Designing a minibinder against FliW

The target is the flagellar assembly factor FliW from Eubacteriales: MDTNQAELQNTETGVQNIIYFEEGILGFEDIKEYLLYHEEENGIIWSLQAAHSDIPSFVVVDPYPIVNDYSPVFPQSELDYFGETDAENLCVLAVAVIKPNLSESVINLKAPIVIDVNTKKAKQIILENSDYPIRYPLFSDKR

The starting binder has 79 residues: MSEKEKEEIRKRLEGFKKAKIYVNIKLGKMKFGLIFDFSKEEAEENLEILKESLEELKEYYEEKGYEVEISIEVKEVEN

The site includes two largely nonpolar areas of FliW, one around I44, I45 and F139, the other running from I98 to L102. The starting binder covers them mainly with its second strand and second helix, and also touches the target's N-terminal segment. All structures and outcomes here are computed, so experiments might show something different.

Trial 1, I to H at position 49, likely disfavors complex formation. In the binder's second helix, I49 rests against target P100 and N101. With histidine, the binder has no reliable placement, perhaps because a polar ring suits the proline surface less well.

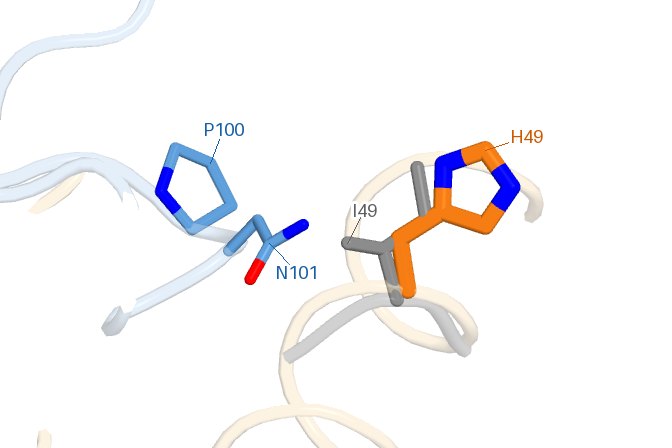
I to H at position 49, overlaid on the earlier pose, with the old side chain gray, the new one orange and target P100 and N101 blue. The close-ups each come from a single predicted structure, whose polar contacts are dashed; a bond that most other predictions lack is treated as absent in the text.

Trial 2 combines K to I at position 6, M to F at 30, G to L at 33 and N to F at 46, and is predicted to be unfavorable for binding. Originally, binder K6 has no lasting contact and the others only graze FliW, M30 at target P65 and I66. The variant's pose is uncertain, and the contacts do not explain why.

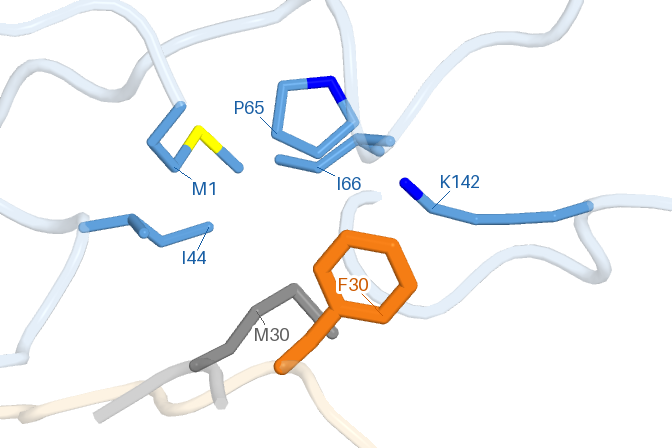
M to F at position 30, with target I44, P65 and I66.

Trial 3 makes F to R at position 32, I to L at 35 and 49, and L to K at 57. The predicted bottom line is poorer binding. Binder F32 sits against target I44, I45 and F139, and binder L57 also meets F139. Putting charges on this greasy patch may be why no clear pose emerges, though no replacement is tested alone.

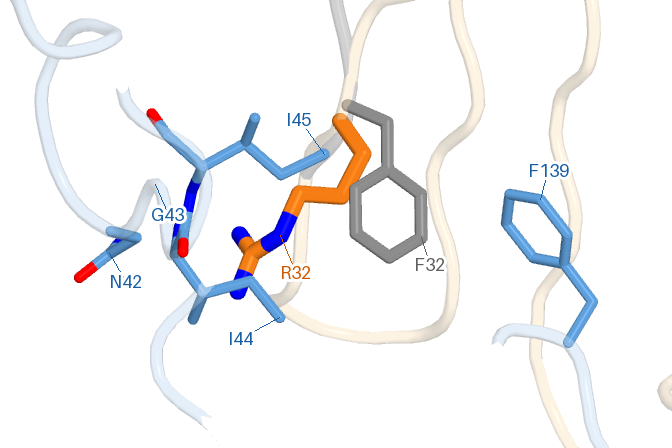
F to R at position 32, overlaid on the earlier pose beside target I44, I45 and F139.

Trial 4 brings F to V at position 38, N to F at 46, I to E at 49 and Y to F at 61. The computed consequence for complex formation is a loss. Binder F38 and I49 originally cover target P100, while Y61 hydrogen-bonds to the backbone of target F139. The variant cannot be placed reliably; less nonpolar cover and the missing hydroxyl could both contribute.

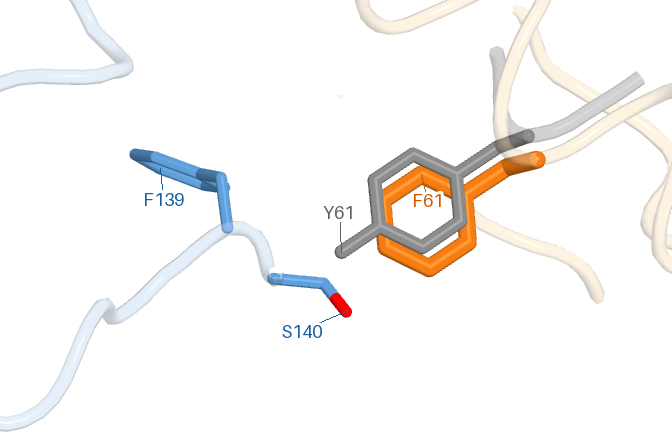
Y to F at position 61, overlaid on the earlier pose beside target F139 and S140.

Trial 5 makes N to Y at position 24, M to I at 30, S to F at 53 and Y to L at 61. Calculations indicate that this disfavors complex formation. Binder S53 and Y61 hydrogen-bond to the target backbone at L102 and F139, respectively. Neither new side chain can do that, which may explain the unresolved pose.

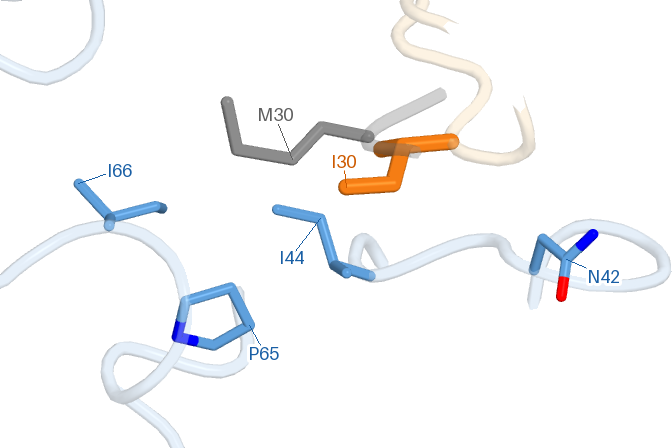
M to I at position 30, overlaid on the earlier pose beside target I44, P65 and I66.

Trial 6, with L to S at position 27, I to F at 35, F to H at 36 and E to D at 56, likely disfavors complex formation. Binder I35 lies along target E7 to Q9, and F36 touches target A6 and I98 to P100. Altering both strand residues may spoil that fit, but the new pose is too uncertain to tell.

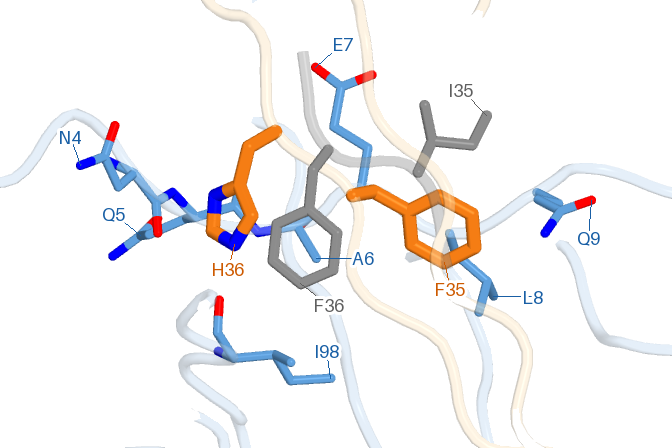
F to H at position 36 and I to F at 35, overlaid on the earlier pose beside target N4 to Q9 and I98.

In trial 7, L to E at position 27, in the binder's first strand, is predicted to disfavor binding. The leucine only brushes target F139, yet the glutamate variant finds no dependable pose. A charge may be costly beside that ring, or within the binder's own fold.

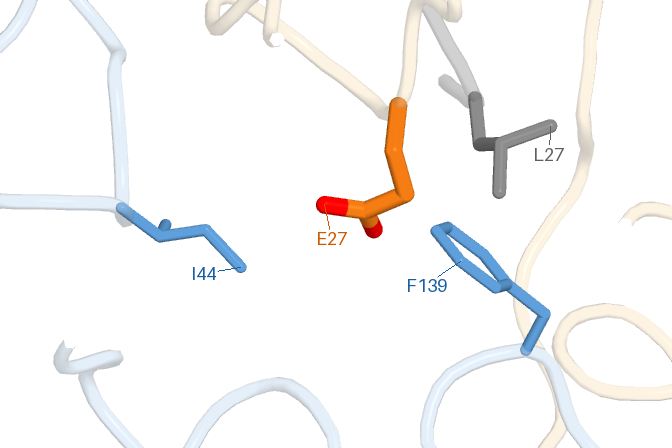
L to E at position 27, overlaid on the earlier pose beside target I44 and F139.

Trial 8, with F to K at position 32, G to K at 33, I to L at 35 and E to K at 42, is modelled as unfavorable for binding. The binder again gives up the ring facing target I44, I45 and F139. That is a plausible, though not isolated, cause of its ill-defined placement.

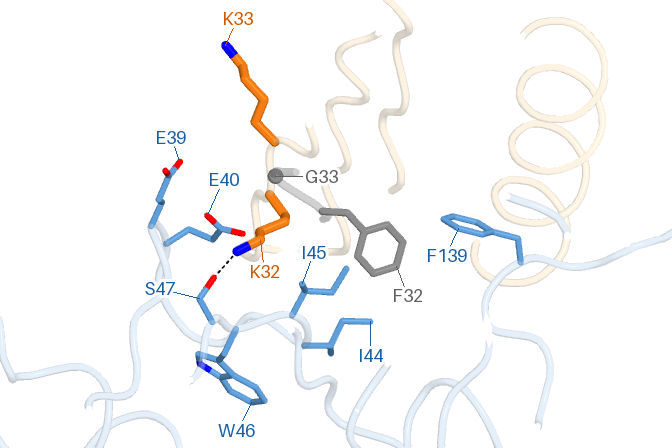
F to K at position 32 and G to K at 33, with target E39, E40, I44, I45 and F139.

Trial 9 makes V to N at position 23, M to W at 30, F to Y at 36 and L to Y at 57. The predicted result is poorer binding, so the start remains the best design so far. No trustworthy pose emerges. Larger side chains might crowd target P65, I98 or F139, while binder V23, which has no steady target contact, may matter for folding.

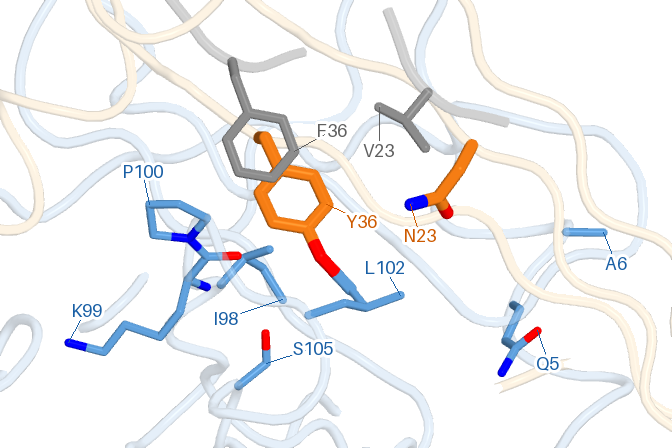
F to Y at position 36 and V to N at 23, with target A6, I98, K99 and P100.

Trial 10 combines L to I at position 27, I to V at 35, E to K at 44 and E to S at 63. The computed effect on complex formation is a large gain, and all four carry forward as the best design so far. The binder shifts: its I27 settles against target F139 and its K31 meets target E40. Position 35 trades target E7 to Q9, including a backbone hydrogen bond, for E39. Binder positions 44 and 63 make no lasting contact before or after. The new seating may explain the gain, but no single replacement can take the credit.

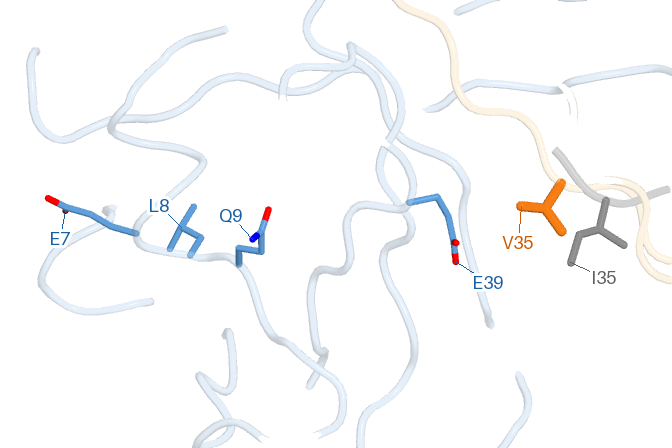
I to V at position 35, with target E7, L8, Q9 and E39.

Trial 11 makes I to V at position 27, which calculations indicate strongly disfavors complex formation. Valine, one carbon smaller, loses contact with target F139, and binder M30 comes off target I44. Reach appears to matter here as well as nonpolar character.

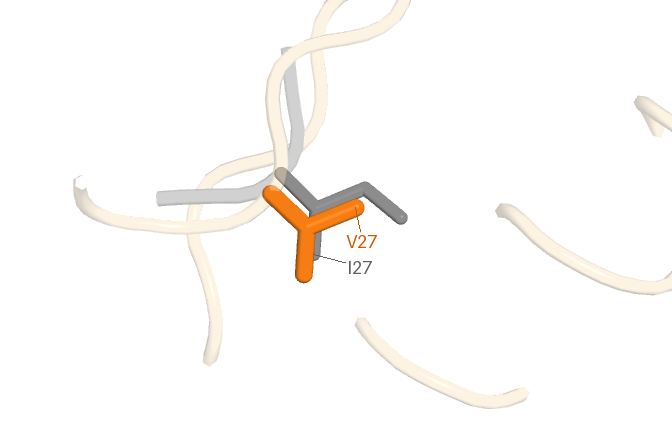
I to V at position 27, with the old binder overlaid on the new pose and no target residue close enough to draw.

Trial 12, Y to R at position 66, likely disfavors complex formation by a wide margin. Neither residue in this binder loop holds a target contact, yet binder I27, M30 and K31 lose target F139, I44 and E40, respectively. The effect seems indirect, perhaps through tyrosine supporting the binder's shape.

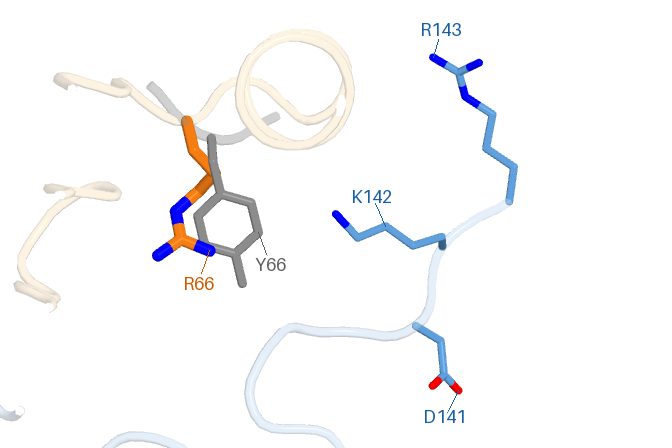
Y to R at position 66, with target D141, K142 and R143.

In trial 13, F to L at position 32, within the binding region, is predicted to strongly disfavor binding. The phenylalanine spans target I44, I45, L138 and F139, whereas leucine leaves the pose unresolved. Being nonpolar is apparently not enough, and the patch seems to need the broad ring.

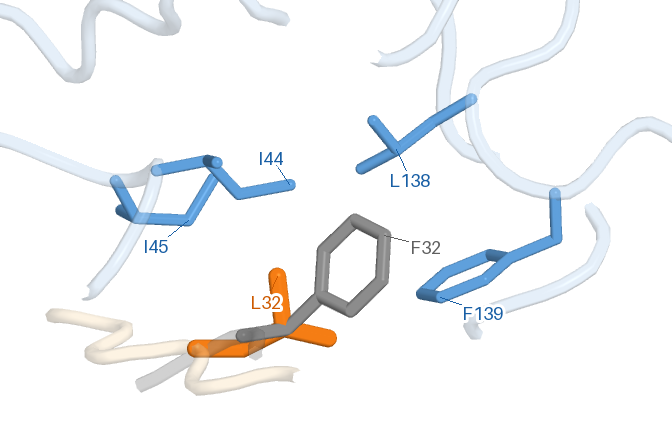
F to L at position 32, with target I44, I45, L138 and F139.

Trial 14, K to L at position 51, is modelled as highly favorable for binding and becomes the best design so far. Neither side chain steadily touches FliW. Elsewhere, binder I25 reaches target F139, G33 forms a backbone hydrogen bond with target N42, and S53 hydrogen-bonds to target N101. Binder M30, K31 and F36 release target I44, E40 and K99, respectively. Leucine may steady the second helix and so adjust the whole binding face.

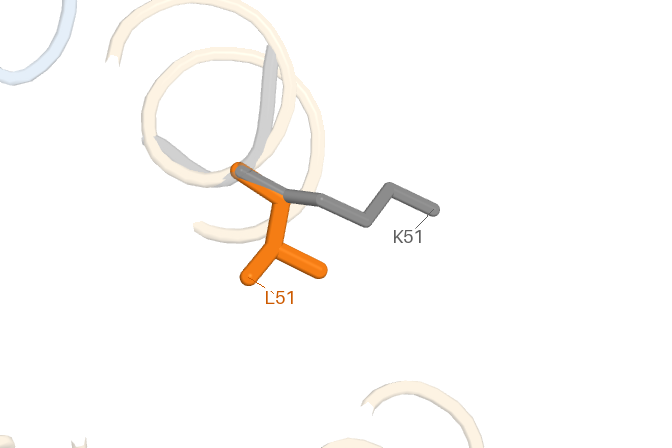
K to L at position 51, with no target residue close enough to draw.

Trial 15 makes G to Y at position 33, F to I at 36, L to W at 50 and E to D at 56. The predicted bottom line is much poorer binding. Binder W50 adds target I98 to P100 to leucine's contact with L102, and Y33 swaps the backbone bond to target N42 for a hydrogen bond to E39. Despite other new contacts, binder I25 and I27 lose target F139, position 36 loses I98, and F38 loses P100. The added bulk may displace better-fitting neighbors.

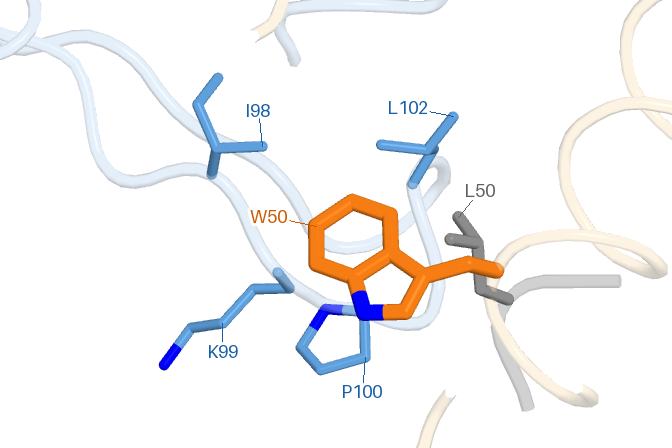
L to W at position 50, with target I98, K99, P100 and L102.

Trial 16 makes S to Y at position 53, and the computed consequence for complex formation is a large loss. The serine tucks against target N101 and L102, hydrogen-bonding to both. Tyrosine keeps a hydroxyl but yields no convincing pose, probably because its ring is too big for the space.

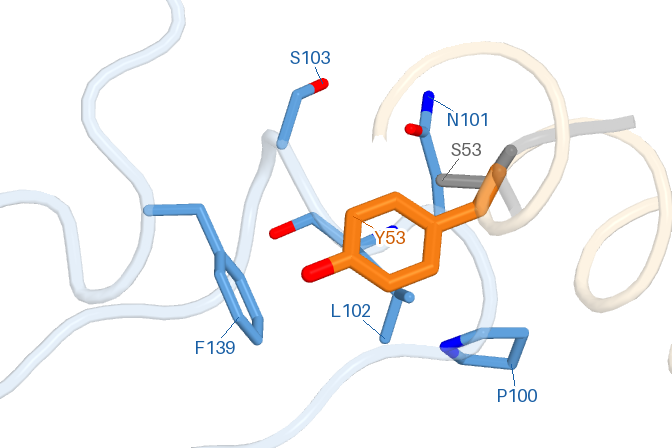
S to Y at position 53, overlaid on the earlier pose beside target P100 to S103 and F139.

The best design overall comes from trial 14 and is predicted to bind far better than the start. It carries L to I at position 27, I to V at 35, E to K at 44, K to L at 51 and E to S at 63: MSEKEKEEIRKRLEGFKKAKIYVNIKIGKMKFGLVFDFSKEEAKENLEILLESLEELKEYYESKGYEVEISIEVKEVEN

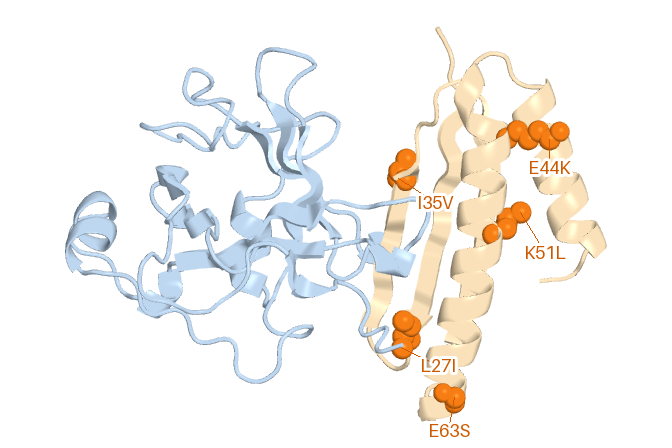
The final complex, with the target pale blue, the binder pale orange and side chains that differ from the start as orange spheres.

The predictions favor a binder that surrounds target F139 with nonpolar side chains: I25, I27, L57, Y61 and the aromatic F32, which also covers target I44, I45 and L138. Binder L34, F36, F38, I49, L50 and L54 supply a second nonpolar surface for target I98, P100 and L102. Hydrogen bonds come from a small serine at binder position 53, from Y61 to the backbone of target S140, and from the backbone of binder K31 and G33 to target I44 and N42. Away from direct contact, the predictions prefer leucine at 51 and tyrosine at 66. They argue against charge or a shorter side chain at 27, losing the ring at 32, histidine at 49 and bulk at 53.